An antibody Fv against the bacterial glycine cleavage system H protein

On the bacterial glycine cleavage system H protein, this antibody Fv covers a surface of strands, loops and helices that mixes acidic side chains with histidines and hydrophobic patches.

Target sequence: MPYPAEYRYTHDHEWLRIEGNRARIGITRHAQEELGDIVFVELPTVGSAFGAGENLATVESVKAVGEVHAPFAGTVVEVNGDLESAPETVNQSAHEAGWLAVIESADPIDASAFLDAAGYEALLAEG

Starting Fv: VH: QVQLQQSGPELVRPGVSVKISCKGSGYTLLYYPMHWVKQSHAESLEWIGVIDPWYGTINYNQKFKDKATMTVDISSSTAYLELARLTSEDSAIYYCARERYPLYGAEYWGQGTLVTVSS VL: DIVMTQTPKFLLVSAGDKVTITCKASQSVSKLITWYQQKPGQSPKLLIYYVSRRYTGVPDRFTGSGYGTDFTFTISTVQAEDLAVYFCQQALNRRYTFGGGTKVEIK

Predicted complex (target, then binder):
Amino acid sequence: MPYPAEYRYTHDHEWLRIEGNRARIGITRHAQEELGDIVFVELPTVGSAFGAGENLATVESVKAVGEVHAPFAGTVVEVNGDLESAPETVNQSAHEAGWLAVIESADPIDASAFLDAAGYEALLAEG
Amino acid sequence: QVQLQQSGPELVRPGVSVKISCKGSGYTLLYYPMHWVKQSHAESLEWIGVIDPWYGTINYNQKFKDKATMTVDISSSTAYLELARLTSEDSAIYYCARERYPLYGAEYWGQGTLVTVSS
Amino acid sequence: DIVMTQTPKFLLVSAGDKVTITCKASQSVSKLITWYQQKPGQSPKLLIYYVSRRYTGVPDRFTGSGYGTDFTFTISTVQAEDLAVYFCQQALNRRYTFGGGTKVEIK
């Protein structure tokens, strides 16, 4: 399955779906494949503020732990509470039902600061 | 192949500064955090800090905050460590080291740069 | 900062002996523990990450275990080429802390 062309991507293997001043955040198919079977997701508290690159969430699998970083400075406006009881949803539907949080920016979100699908695929092919 | 090539040994007098380079090849430096580590003797590794070129963020070990300055030059694929106001306590081998997601350890290390501060 | 207390500082062993090295963290570091080998005159080499995962090409005699604050690194049957200093390292929030090192010598 190709990476959604409407999404943007980070070097830490997060995806963003940008809608106005908000972005829905998840981990990519690559990230969940590298982590393996996910058993816990530690979600942020709604209303919490983060700077770019700060640790937003933690995804723990049987064999690894992935730190998920805020892709831009913002405030958490929504979290995917379903992941508390069904963390395997991240494995099953990383780019859709497996979303983690929605972050709202006080400033316009600059989509050019992130990789498009082709740029992300080039990053994956490199390493 | 990923390689980190550091600049050669430095023999300097107290009070001056030195700037160590770490040239990365076989990968795109923008996508990977770079760590710097000091080794004063065989049984002493001290973390200096990390620079994340993607976010432009720099996090120092508090011990080195006023001693070290980390920078990167993306166009030359080179990371730098500058050490200021050198004293004999700064004599050490300095390493650059690269991590990657999801491996949160230093997978690749430079060969080290020996800095000797003479009286 | 998280302090990593590594013991012992020195081991003199014979080929074939079991080597056990421990690291204790001053607070929980979950599974973010790495073990390095540094042979004389060389840069450190990553052996074990995520507490127990061997890096590519690392022999089966090297193992790790632990969780939270207490971690153990073992060489089941030490060989002459294992003469090195070994370090543990935690990586929580991309901040590294190293243990004080364990020098292993083969008699």

All structures and outcomes here are computed predictions, not measurements. Binder residues are marked heavy or light, and numbering runs sequentially along each chain rather than by an antibody scheme. Each mutant is built on, and compared with, the baseline: the best design so far.

Mutant 1. Q: What is heavy Y101S/E107N likely to do to binding? A: Likely diminish it greatly, so the starting Fv remains the baseline. In CDR-H3, heavy Y101 rests against target H13, A31 and G66, while heavy E107 has no lasting contact. The mutant cannot be placed reliably on the target. Trading a broad ring for a small serine is the likelier cause, though the replacements are not tested separately.

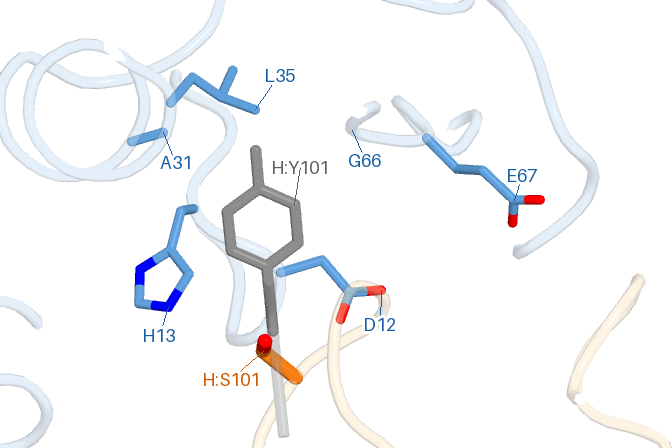
Heavy Y101S near target H13, A31 and G66, with the old side chain gray, the new one orange and target residues blue. Here and below, any dashes link polar atoms that lie close in one sampled model; the discussion ignores those that don't recur across predictions.

Mutant 2. Q: Pick the word for binding with heavy Y27E/light R53K: stronger or weaker? A: Much weaker, by prediction, and the baseline stays. Heavy Y27 in CDR-H1 grazes target E126, and light R53 in CDR-L2 lies against the like-charged target K63. No dependable binding arrangement emerges afterward. The new glutamate may repel target E126, while lysine keeps a positive charge beside target K63.

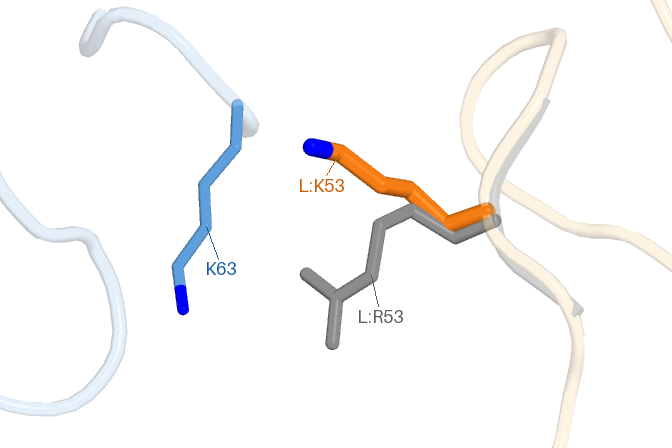
Light R53K beside target K63, with the mutant laid onto the baseline's pose.

Mutant 3. Q: What happens to binding with heavy Y27N/D52H? A: Predicted binding falls sharply, and neither replacement is kept. Heavy Y27 only brushes target E126, but heavy D52 in CDR-H2 hydrogen-bonds to target H11, despite sitting near the acidic target D12. The mutant's placement is uncertain. Histidine would remove that repulsion, but may be too bulky to preserve the bond.

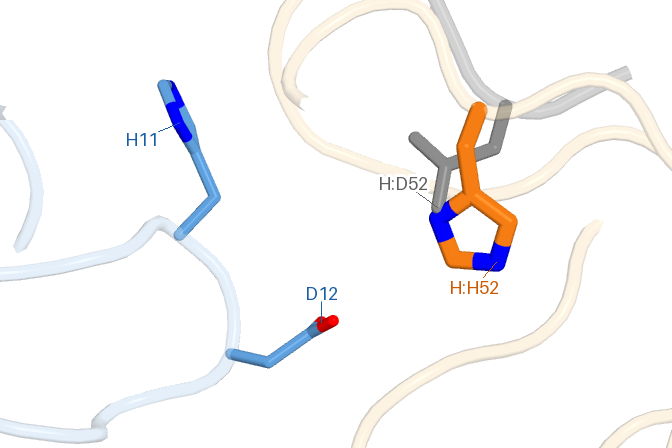
Heavy D52H with target H11 and D12.

Mutant 4. Q: What is heavy Y32N/light R94H likely to do to binding? A: Likely reduce it severely, leaving the baseline unchanged. Heavy Y32 in CDR-H1 skims target E126 and G127, and light R94 in CDR-L3 forms a salt bridge with target D12. With no trustworthy complex for the mutant, one can only infer that the shorter, largely neutral side chains give up useful reach or charge.

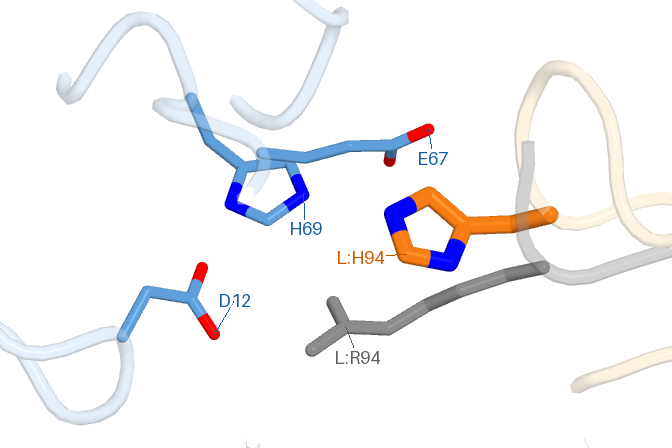
Light R94H with target D12, E67 and H69.

Mutant 5. Q: Stronger or weaker: which describes heavy P102D/light S30N? A: Neither; predicted binding is about equal, and the baseline stands. In CDR-H3, heavy P102 packs against target E34, where aspartate brings a like charge. In CDR-L1, light N30 firms up serine's faint contact with target V65. Heavy Y27 and Y32 gain contacts at the target's C-terminus, while heavy Y101, heavy Y104 and light Y50 lose some of theirs. Gains and losses may cancel.

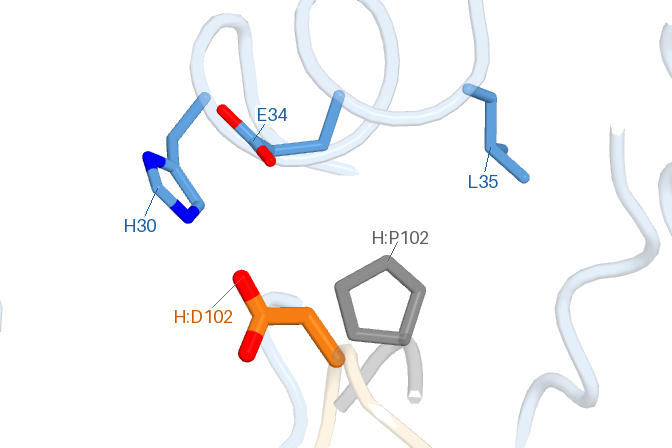
Heavy P102D with target H30, E34 and L35.

Mutant 6. Q: What happens to binding if we go with light K31I/L32K? A: It is predicted to improve, and this becomes the baseline. In CDR-L1, light K31 gives up a salt bridge to target E60 and a hydrogen bond to the target V62 backbone; isoleucine instead lies along target K63, A64 and V65. Light L32 hardly reaches target V65 and E67, whereas lysine packs against the valine and pairs with the glutamate. Elsewhere, heavy R100 gains a salt bridge to target E34, and light N93 loses its bond to target E67. Shifting the charge along by one position plausibly suits both the nonpolar patch and the neighboring acid.

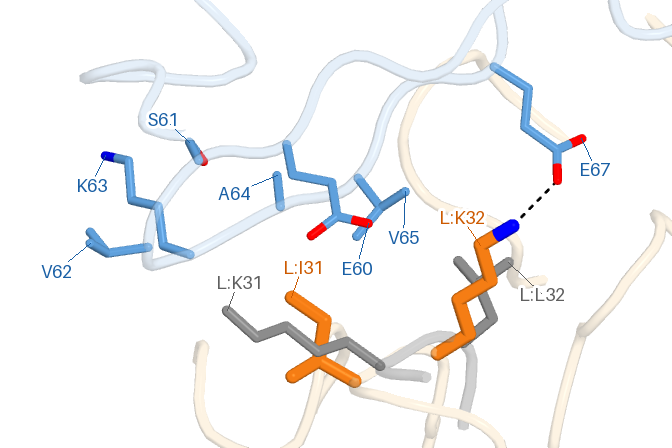
Light K31I/L32K along target E60, V62, K63, A64, V65 and E67.

Mutant 7. Q: How is heavy Y31R/light N93Y likely to affect binding? A: It likely weakens it a great deal, so the pair is dropped. Heavy Y31 in CDR-H1 nestles against target H11, L115 and L123, while light N93 in CDR-L3 now has no steady partner. The mutant finds no convincing position. A charged arginine probably suits those leucines poorly, though the added tyrosine could also interfere.

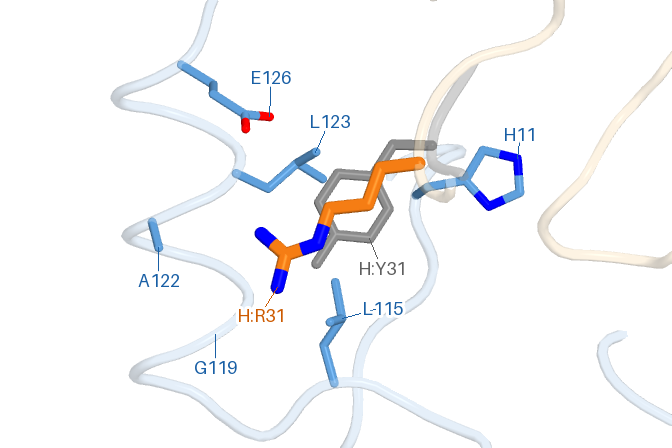
Heavy Y31R with target H11, L115 and L123.

Mutant 8. Q: Is binding stronger or weaker with heavy D52H/W54M? A: Far weaker, as modelled, and the baseline holds. In CDR-H2, heavy D52 bonds to target H11, and heavy W54 spreads over target T10, H11, F114 and L115. The new contacts cannot be assigned with confidence. Methionine probably cannot cover what the flat indole does, but heavy D52H also appears in mutant 3 and may share the blame.

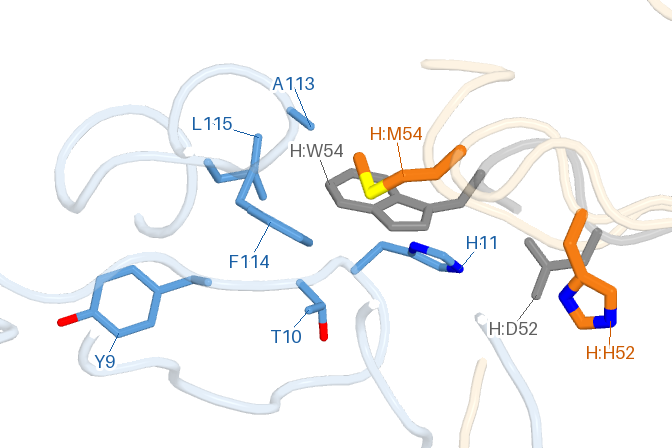
Heavy D52H/W54M with target T10, H11, F114 and L115.

Mutant 9. Q: What becomes of binding with heavy Y27R/Y55I? A: It drops steeply in the prediction, and both tyrosines stay. Heavy Y27 now leans on target E126, and heavy Y55 in CDR-H2 covers target H11, A52, G53 and H69. The mutant has no well-defined docking. Arginine might complement the glutamate, so the likelier trouble is a branched isoleucine replacing a flat ring.

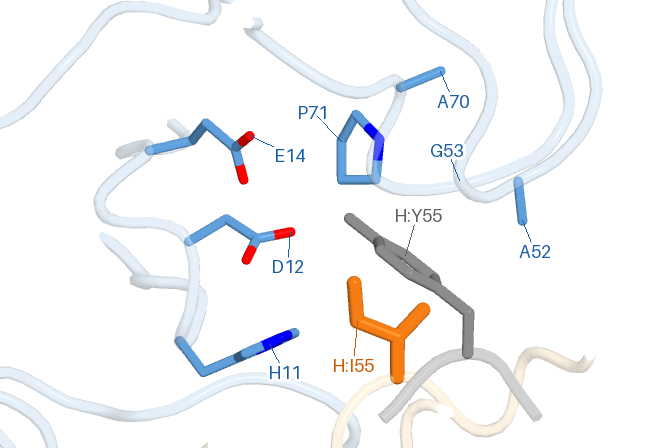
Heavy Y55I with target H11, A52, G53 and P71.

Mutant 10. Q: What is heavy Y31L/Y32F likely to do to binding? A: Likely diminish it greatly, so the baseline is retained. Heavy L31 keeps the tyrosine's contact with target L123 but loses target H11 and L115. Heavy F32 meets target L123, where tyrosine meets target G127. Heavy R100 also trades its salt bridge with target E34 for a bond to the target G127 backbone. Hydrophobic character alone seems insufficient in this part of CDR-H1.

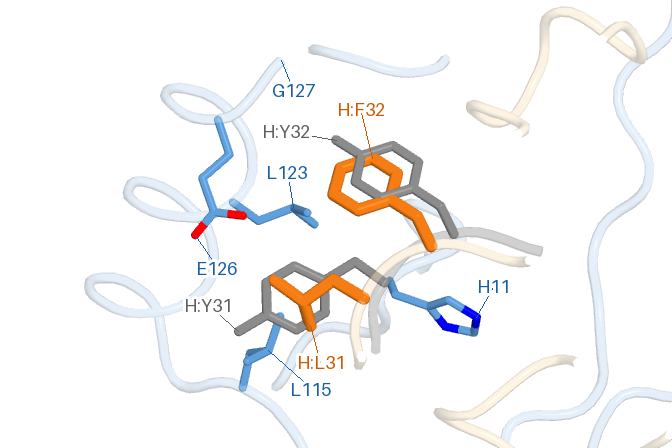
Heavy Y31L/Y32F with target H11, L115, L123 and G127.

Mutant 11. Q: Pick the word for heavy R100Y/P102G: stronger or weaker? A: Much weaker binding is expected, and neither replacement carries forward. Heavy R100 pairs with target E34, and heavy P102 lightly touches target L35 and V65. The mutant's fit is unresolved. Tyrosine cannot supply the positive charge, and glycine may loosen a CDR-H3 loop that proline stiffens.

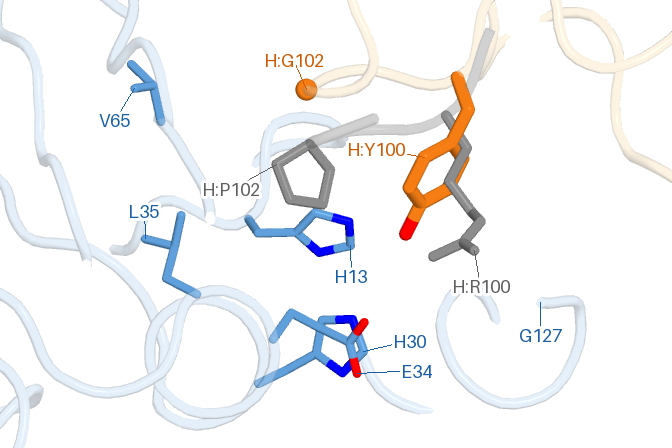
Heavy R100Y/P102G with target E34, L35 and V65.

Mutant 12. Q: What happens to binding if we choose heavy Y104K/light R53N? A: Predicted binding improves, making this the baseline, with light K31I/L32K retained. In CDR-H3, heavy Y104 bonds to the backbone of target E67, whereas lysine packs against that residue and forms a salt bridge. Light N53 replaces arginine's like-charge contact with target K63 by a hydrogen bond to its backbone. Heavy Y101 also regains target A31. Both replacements appear to improve charge matching, and neither can be credited alone.

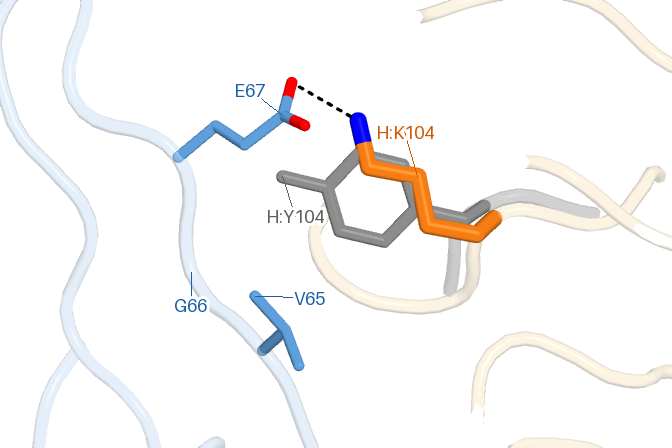
Heavy Y104K with target V65, G66 and E67.

Mutant 13. Q: What is heavy Y101P/A106L likely to do to binding? A: Likely diminish it, so mutant 12 remains the baseline. Heavy Y101 spans target H13, A31 and G66, but proline only grazes target D12 and H13. Heavy position 106, also in CDR-H3, has no stable contact either way. Heavy P102 and light Y50 lose some packing too. As in mutant 1, the missing ring is the probable cause.

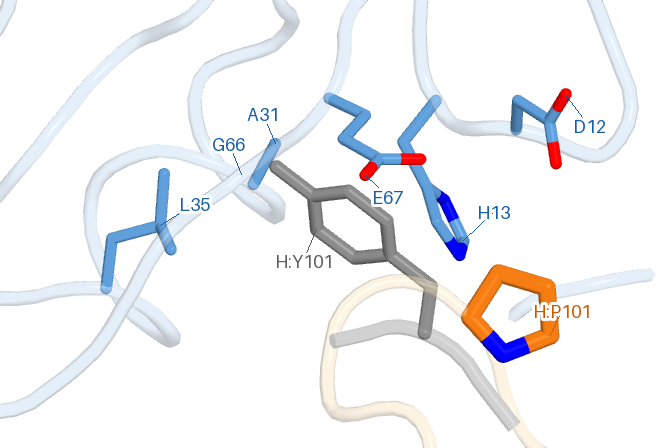
Heavy Y101P with target D12, H13, A31 and G66.

Mutant 14. Q: Does heavy Y55F/R98I make binding stronger or weaker? A: Weaker, by prediction, and the pair is set aside. Heavy F55 keeps tyrosine's packing against target H11, A52, G53, H69 and P71. In CDR-H3, heavy R98 brushes target G127, and isoleucine loses that touch. Heavy R100 again leaves target E34 for the target G127 backbone. That lost salt bridge may explain the decline, although a role for the missing hydroxyl is not excluded.

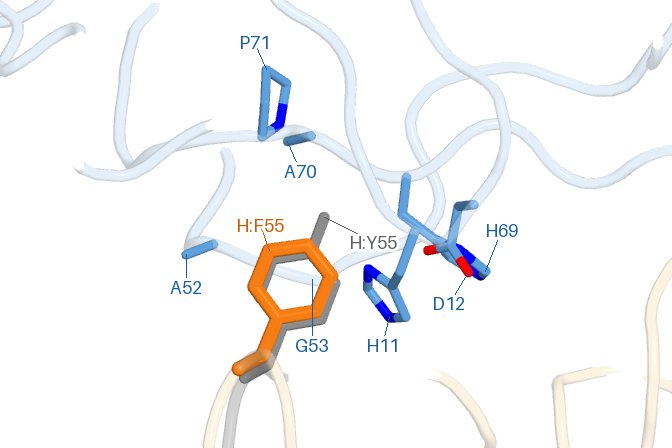
Heavy Y55F with target H11, A52, G53, H69 and P71.

Mutant 15. Q: What happens to binding with light I31K/R94Y? A: Computed binding gets weaker, and the baseline stays. Light K31 recovers its bond to the target V62 backbone but not its original salt bridge, and loses isoleucine's packing against target A64 and V65. Light R94, now bonded to the target G53 backbone, gives way to a tyrosine that touches target E67 and bonds to target H69. The result fits a preference for nonpolar packing at light 31, without isolating it.

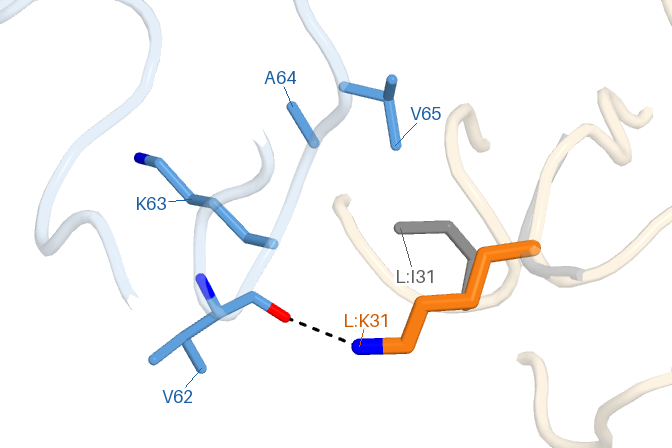
Light I31K with target V62, K63, A64 and V65.

Mutant 16. Q: What is heavy G26V/L30I likely to do to binding? A: Likely lower it sharply, so neither is adopted. In CDR-H1, heavy G26 and L30 lose faint contacts with target E126 and H11, respectively. Heavy Y55 slips off target H69 and P71, while heavy Y101 and P102 gain packing. These shifts hardly explain so large a drop; the beta-branched side chains may distort the loop.

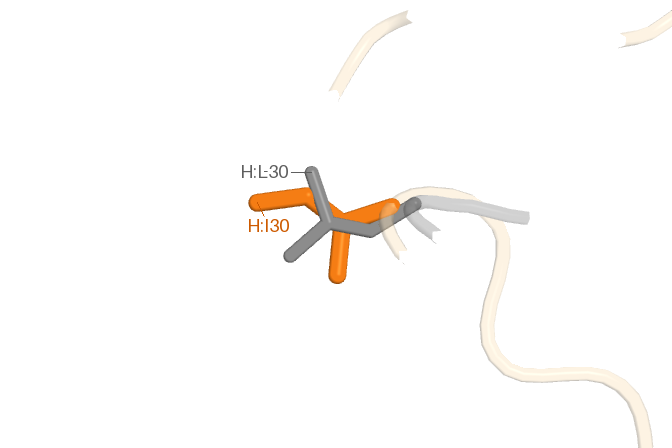
Heavy L30I, with no target residue close enough to be drawn.

The best design overall is mutant 12, carrying heavy Y104K and light K31I/L32K/R53N. It is predicted to bind far better than the starting Fv, with a confidently modelled interface.

Final Fv: VH: QVQLQQSGPELVRPGVSVKISCKGSGYTLLYYPMHWVKQSHAESLEWIGVIDPWYGTINYNQKFKDKATMTVDISSSTAYLELARLTSEDSAIYYCARERYPLKGAEYWGQGTLVTVSS VL: DIVMTQTPKFLLVSAGDKVTITCKASQSVSIKITWYQQKPGQSPKLLIYYVSNRYTGVPDRFTGSGYGTDFTFTISTVQAEDLAVYFCQQALNRRYTFGGGTKVEIK

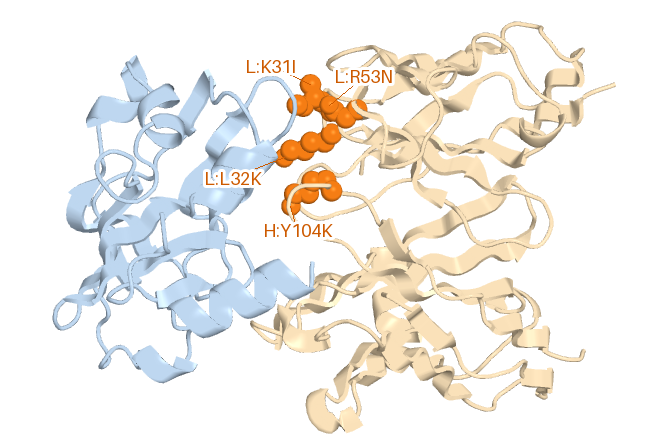
The whole final complex, with the target pale blue, the binder pale orange and side chains that differ from the start as orange spheres.

The predictions favor an aromatic core: heavy Y31, W54 and Y55 around target H11, supported by a hydrogen bond from heavy D52, and heavy Y101 across target H13, A31 and G66. They favor positive side chains facing the acids, with heavy R100 at target E34 and lysines at heavy 104 and light 32 meeting target E67. Along target K63 to V65 they prefer uncharged partners: nonpolar light I31, aromatic light Y50 and hydrogen-bonding light N53. Heavy Y27, T28 and Y32 hold the target's C-terminus.

Because the replacements come in pairs, each single-position preference is an inference. On that footing, the predictions argue against replacing the core rings with nonaromatic side chains, putting positive charge beside target K63, drawing heavy R100 away from target E34, and adding beta-branched residues at heavy 26 and 30 together.